The target is a SnoaL-like domain-containing protein: MNDNDLLLNLNDRRFVMVSSTASAVDPDGPTEFTYRESDGIIWGDYTGDTVVHGRFVGTRDGDRLEITYVHLLKNGERAGGQGGSRIETLPDGRLRLVEEFQFAGDDTPHVSVCAEVTGI

The starting nanobody, numbered sequentially along its chain, is: QVQLQESGGGLVQAGGSLRLSCAASGSTSDIVLTGWYRQAPGKEREFVAGIFYGGGISYADSVKGRFTISRDNDTVYLQMNSLKPEDTAVYYCAAYVFDRFSGDSLKSYWGQGTQVTVSS

This is the structural model for those sequences.
């Protein structure tokens, strides 16, 4: 097992959305993600901003993720989609996810940036 | 800071072609998404085509098969073929930039626009 596999493994790592082209981030309740990983298979859940509860599954290959997600919104609507992310390693060892996605049925491209949360 | 300069607009007859260019300068290494948008008089600005830093590409349904987006270094191109009068608009280039100096925010930068006029 090489150092890159250990550094990029997402199991038990948590992220918060810090900015997005798709919506304003609520600093008092931003979307938080909890990641699990086993053998390049990733999954987890999220809540925050307008999301009551969301779930995702996908794969990691090196610094790239491919994810399918679904969630329930505060207004009662359900939404889902697919996207990819790339993993960046910060100087302090924390990870950053740059998510590239489109909502189902909409060609408009979006980017979201999520930063790892430590010390919680 | 990122500055965008569009060029390549003009007057063309229906069925003709134009190639738009969007040259980016400044802190361009942090661009995560570049896109073309257009606005006809009295209408809202609408998405045309976009390219993610990672190479993913999206097109609006109204231009699929006719328009091609590409990137060469810091310049993004839009090849527009089989132009229709309905394509008449001011075309804007937009870049979304990850601003590592302002708390990891995403900021958008827009060009001044280039007029495309398609005569029947």

All structures and outcomes here come from computational prediction, and none has been measured.

The first candidate makes two substitutions in the binder, L33I and L106T, and is predicted to diminish binding sharply. Leu33 in CDR1 originally rests against the target's Pro109 and Val111. Leu106 in CDR3 nestles among target residues Ser19, Ser20, Val111 and Val113, with its backbone hydrogen-bonded to Ser19. The altered nanobody cannot be placed reliably on the target. A small, polar threonine may suit the valines poorly, though either substitution could be responsible.

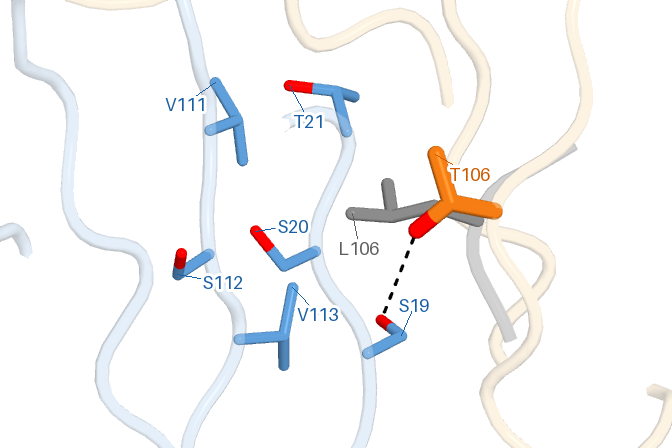
L106T beside target Ser19, Val111 and Val113, with the old side chain in gray, the new one in orange and target residues in blue. In every panel, a dashed line is a polar contact in that particular model; the text goes by what most predictions agree on, which may be fewer bonds.

Y53W, made on the starting design, scores below it. The CDR2 tyrosine lies against the target's Arg86, whereas the tryptophan finds no lasting contact. In this setting, the larger ring seems unable to settle on the surface.

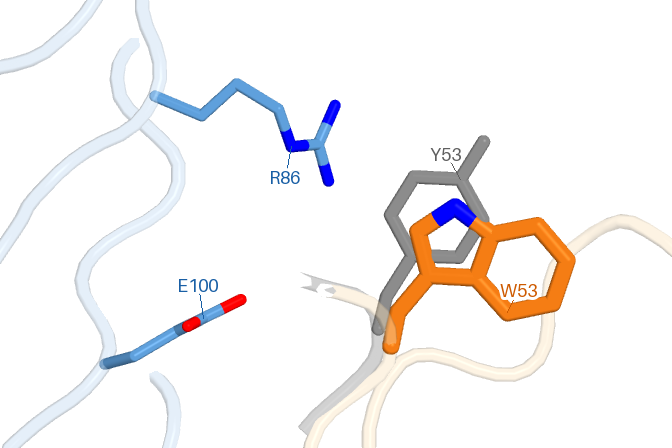
Y53W near target Arg86 and Glu100.

With L106K alone, predicted binding is much weaker than for the starting design. Again no dependable complex emerges. Leucine's contacts suggest why: a lysine here would bring a charge up against the target's hydrophobic Val111 and Val113.

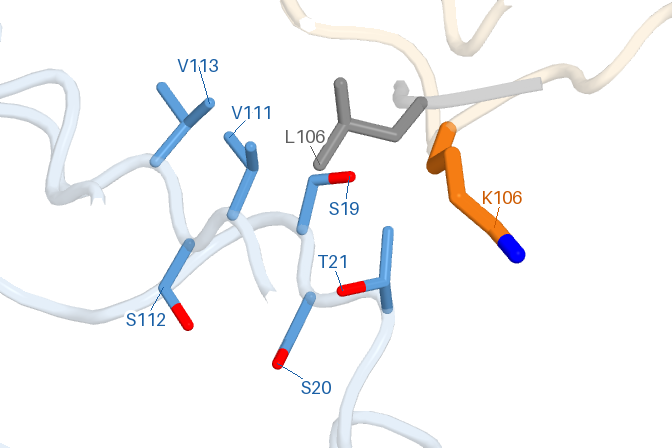
L106K with target Ser19, Ser20, Val111 and Val113.

G54S, in CDR2, is predicted to boost binding greatly. Glycine only grazes the target's Arg64 and Glu100, but serine hydrogen-bonds to Glu100 through both its backbone and its side chain. A hydroxyl is a compact partner for a carboxylate and probably helps anchor the loop. The binder's Arg100 and Asp104 also gain contact with target Arg96. This becomes the best design so far.

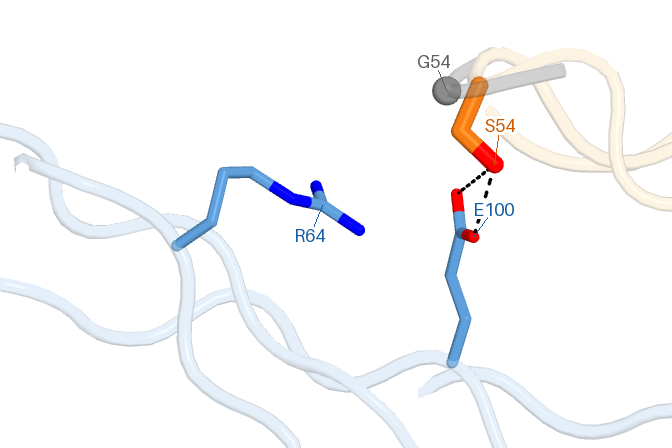
G54S with target Arg64 and Glu100.

Adding V32L and L106I is predicted to improve binding, and both are carried forward. In CDR1, Leu32 keeps valine's contact with target Val111 and also reaches Val98. In CDR3, Ile106 stays against the target's Ser19, Val111 and Val113, exchanging Ser20 for Ser112. Both side chains remain hydrophobic and may cover these valine-rich strands more snugly, though their contributions cannot be separated.

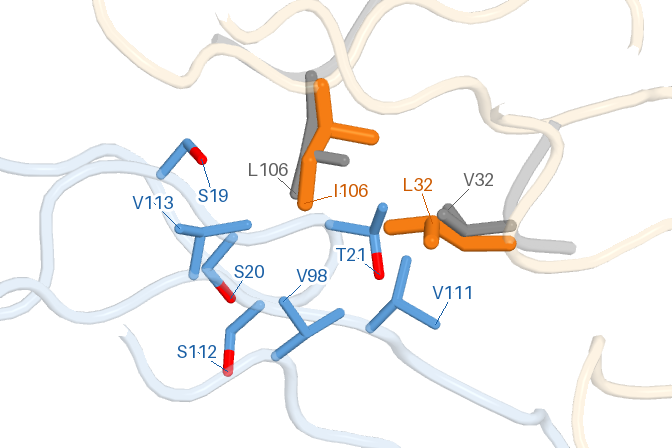
V32L and L106I around target Val98, Val111, Ser112 and Val113.

The next candidate pairs Y53W with F101E and scores about level with the best design so far. The binder's Tyr53 leans on target Arg86 and Glu100, while tryptophan lies against Arg64 and Arg86 and hydrogen-bonds to Glu100. The binder's Ser54 loses its backbone bond to that glutamate, so gain and loss may cancel. CDR3 position 101 makes no persistent contact as either residue. Neither substitution is kept.

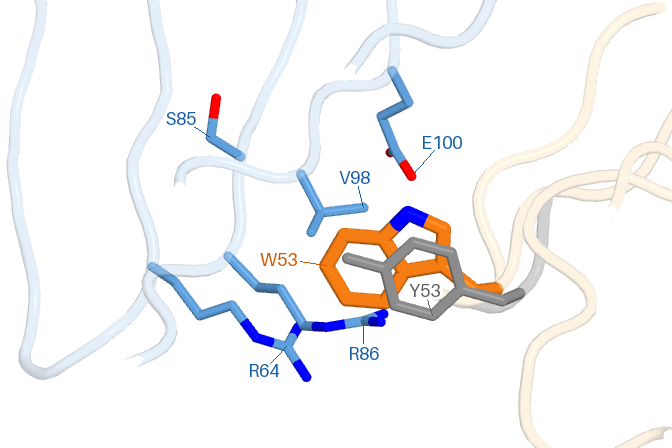
Y53W among target Arg64, Arg86 and Glu100.

S58T with S105Y leaves predicted binding essentially unchanged, and the pair is set aside. In CDR2, threonine preserves serine's hydrogen bonds to target Gln102 and the Asp107 backbone, presumably because it retains a hydroxyl. It also nudges against Gln102 and Pro109, with no evident benefit. Binder position 105 only skims target Ser19, whether serine or tyrosine.

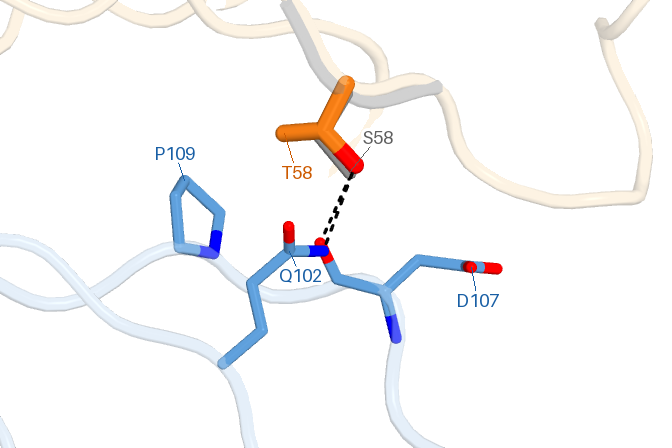
S58T with target Gln102, Asp107 and Pro109.

S54G and I106L restore two starting residues, and the result is expected to be a weaker binder than the best design so far. Gly54 makes backbone hydrogen bonds to target Arg86 and Glu100 but has no hydroxyl to offer. Leu106 regains target Ser20 and gives up Ser112. Given how G54S fares alone, the missing hydroxyl is a likely contributor. The binder keeps Ser54 and Ile106.

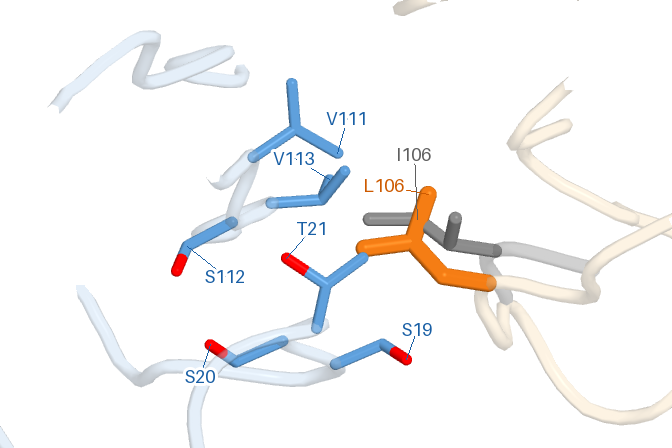
I106L beside target Ser19, Ser20, Val111, Ser112 and Val113.

Together, F52M and D104V are predicted to impair binding severely. The binder's Phe52 spans target Glu100, Pro109 and Val111, and methionine lets go of Val111. In CDR3, Asp104 forms a salt bridge with target Arg96, makes a backbone hydrogen bond to Ser19 and touches Val113. Valine trades all of these for contact with target Val18. Losing the broad aromatic face, the charge pair or both could explain the drop.

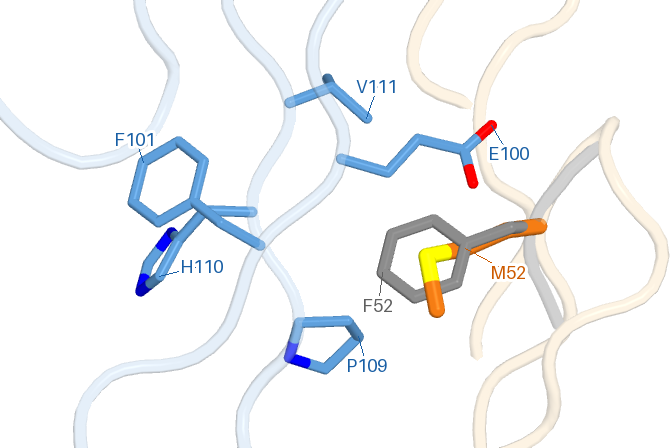
F52M with target Glu100, Pro109 and Val111.

A candidate carrying L32S and R100Y scores far below the best design so far. Serine merely brushes the target's Val98 and Val111, which leucine covers. In CDR3, tyrosine gives up arginine's salt bridge with target Glu88 and lies against Leu90, Pro91 and Arg96. Lost hydrophobic contact and lost charge pairing are both plausible causes, and this candidate alone cannot distinguish them.

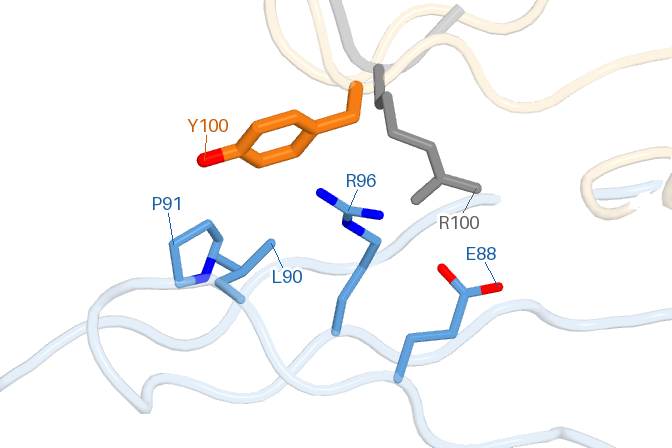
R100Y near target Glu88, Leu90, Pro91 and Arg96.

Y53W by itself, now on the best design so far, makes no appreciable difference to predicted binding. Tryptophan again picks up target Arg64 and a hydrogen bond to Glu100, while the binder's Ser54 loses its backbone bond to the same glutamate. This looks like an even exchange, and tyrosine stays.

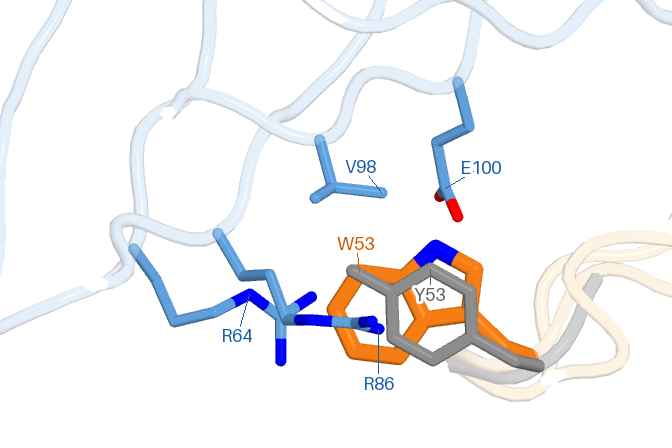
Y53W with target Arg64, Arg86, Val98 and Glu100.

With G56R and S105Q, predicted binding is stronger, and this candidate becomes the best design so far. Where glycine has no stable contact, Arg56 in CDR2 forms salt bridges with the target's Glu66 and Glu100. Gln105 in CDR3 hydrogen-bonds to the backbone of target Val18, whereas the shorter serine only grazes Ser19. Elsewhere, the binder's Tyr53 and Ile106 gain hydrogen bonds and Ser54 loses its backbone one. A positive charge suits the paired glutamates, but the glutamine's longer reach may matter too.

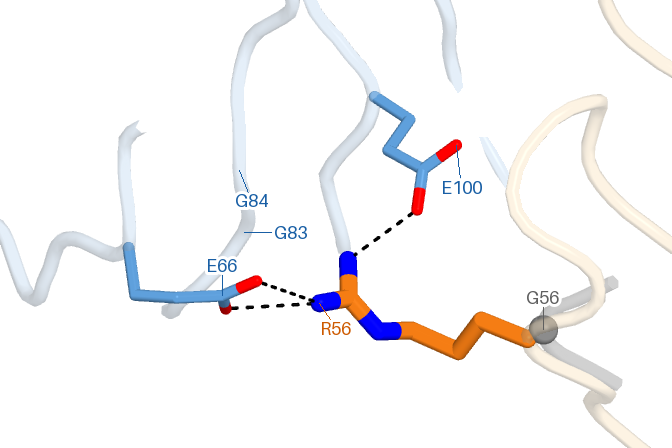
G56R with target Glu66 and Glu100.

Y53W combined with F98I scores about the same as this new best and is not retained. The binder's Tyr53 now hydrogen-bonds to the target backbone at Arg86 and Val98, and tryptophan swaps those bonds for one to Glu100 and contact with Arg64. In CDR3, Ile98 keeps phenylalanine's contact with target Val113 but loses Arg96, which suggests that a smaller hydrophobic residue is enough here.

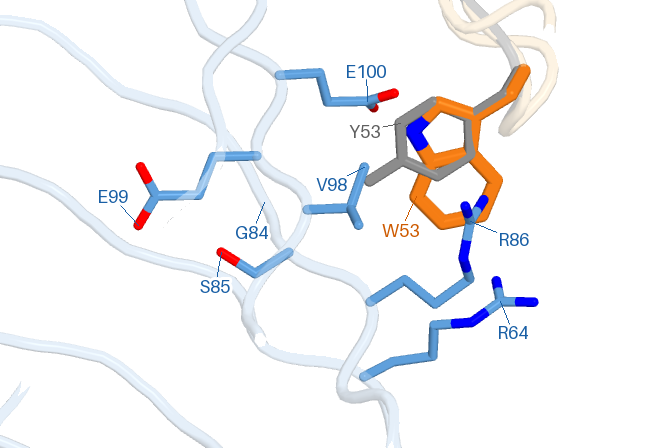
Y53W alongside target Arg64, Arg86, Val98 and Glu100.

Y53W alone on the same design also leaves predicted binding about where it is. The same exchange of hydrogen bonds appears, and either ring rests on target Arg86. Tryptophan is apparently tolerated in these later designs, unlike in the starting one, but it offers no advantage.

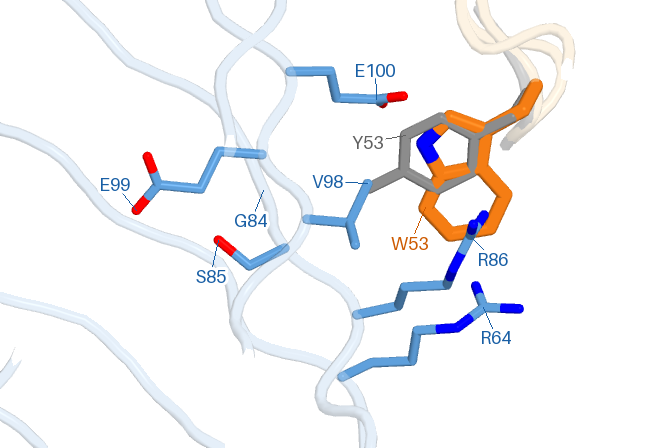
Y53W and the target strands bearing Arg86, Val98 and Glu100.

D104E is predicted to have little effect, so the binder keeps aspartate. Glutamate loses the contacts with target Val18 and Val113 but preserves the salt bridge with Arg96. Set beside the poor showing of the candidate containing D104V, this suggests that negative charge matters more here than exact length.

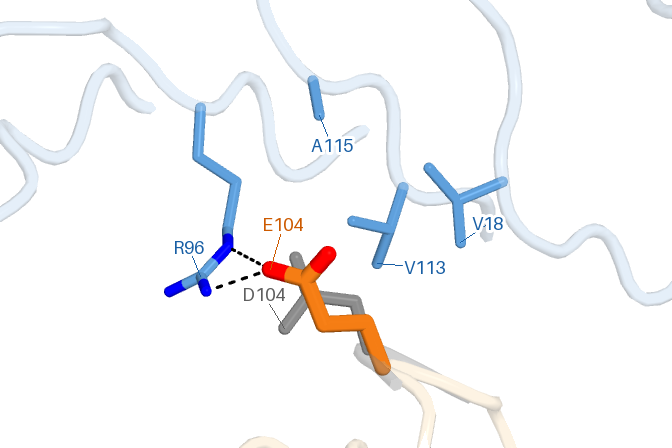
D104E with target Val18, Arg96 and Val113.

Pairing Y53W with R100Y gives a candidate that scores on a par with the best design so far and is not adopted. Tryptophan makes its familiar trade. In CDR3, Tyr100 rests on target Arg96 and forfeits the Glu88 salt bridge, but it also removes a positive charge near the target's Arg86 and Arg96, which may compensate. That tolerance points to L32S as the likelier cause of the earlier drop with R100Y, although the surrounding sequence differs.

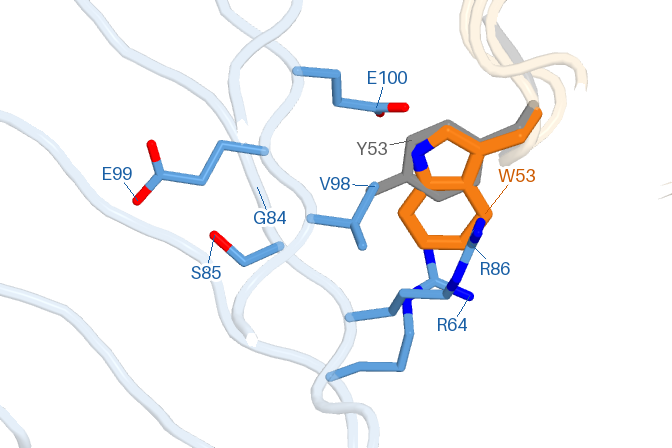
Y53W in the vicinity of target Arg64, Arg86 and Glu100.

L32G with I106L is predicted to diminish binding. Without a side chain, binder position 32 loses target Val98 and scarcely reaches Val111. Leu106 now touches target Thr21 in place of isoleucine's Ser19, Val111, Ser112 and Val113, and the binder's Tyr53 loses its bonds to the target backbone. Leucine sits against the valines in earlier designs, so its shift may reflect a wider loosening once Leu32 is gone.

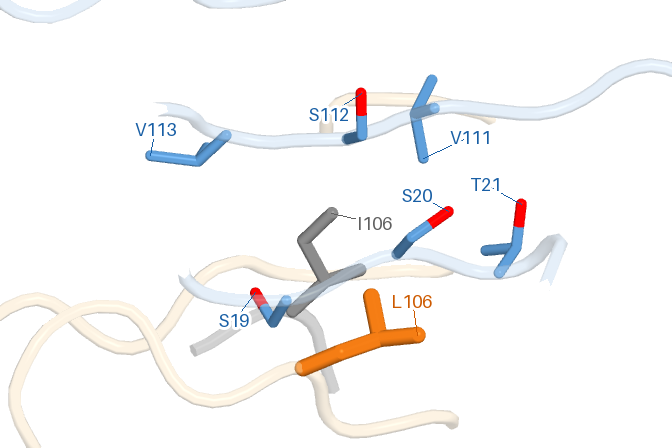
I106L with target Ser19, Thr21, Val111 and Val113.

The candidate with S58R and Q105Y is expected to be a weaker binder than the best design so far. Arg58 lies against target Gln102 but lacks serine's hydrogen bonds to that residue and to the Asp107 backbone. Tyr105 loses glutamine's bond to target Val18 and makes only glancing contact. At both sites, bulk seems a poor replacement for a well-placed polar group.

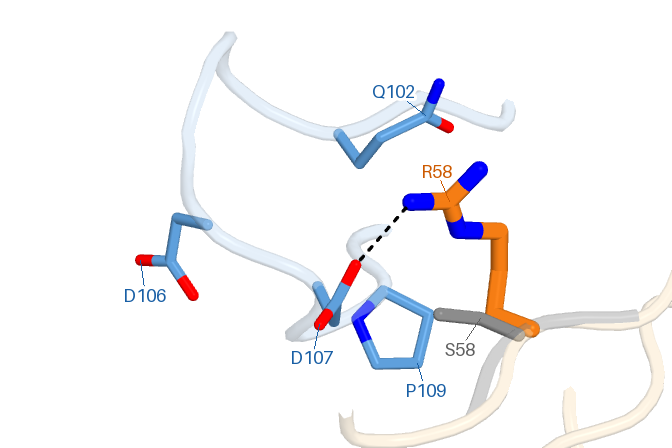
S58R near target Gln102, Asp107 and Pro109.

The best design overall carries V32L, G54S, G56R, S105Q and L106I. Its interface is modelled with confidence, and its predicted binding is far stronger than that of the starting nanobody. Its sequence is: QVQLQESGGGLVQAGGSLRLSCAASGSTSDILLTGWYRQAPGKEREFVAGIFYSGRISYADSVKGRFTISRDNDTVYLQMNSLKPEDTAVYYCAAYVFDRFSGDQIKSYWGQGTQVTVSS

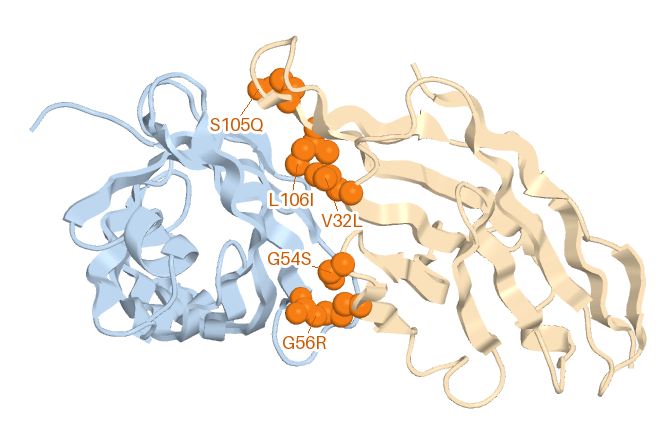
The whole final complex, with the target in pale blue, the binder in pale orange and side chains that differ from the start as orange spheres.

Against this target, the predictions favor hydrophobic cover for Val98, Val111 and Val113, supplied by leucine at binder position 32 and isoleucine at 106. The binder's Leu33, Phe47 and Phe52 extend that cover over target Pro109. The target's acidic patch calls for hydrogen-bond donors and positive charge: serine at binder position 54, the clearest single gain, engages Glu100, and arginine at 56 bridges Glu66 and Glu100.

Around these, the predictions favor a small hydroxyl side chain at binder position 58 for target Gln102 and Asp107, an acid at 104 for target Arg96, and glutamine at 105 for the target's Val18 backbone. Binder positions 98, 100 and 101 appear more forgiving, and tryptophan at 53 is at best equal to tyrosine. The predictions argue most directly against lysine at 106. Less certainly, because the evidence comes from paired substitutions, they also disfavor threonine at 106, serine or glycine at 32, arginine at 58, and giving up the ring at 52 or the acid at 104.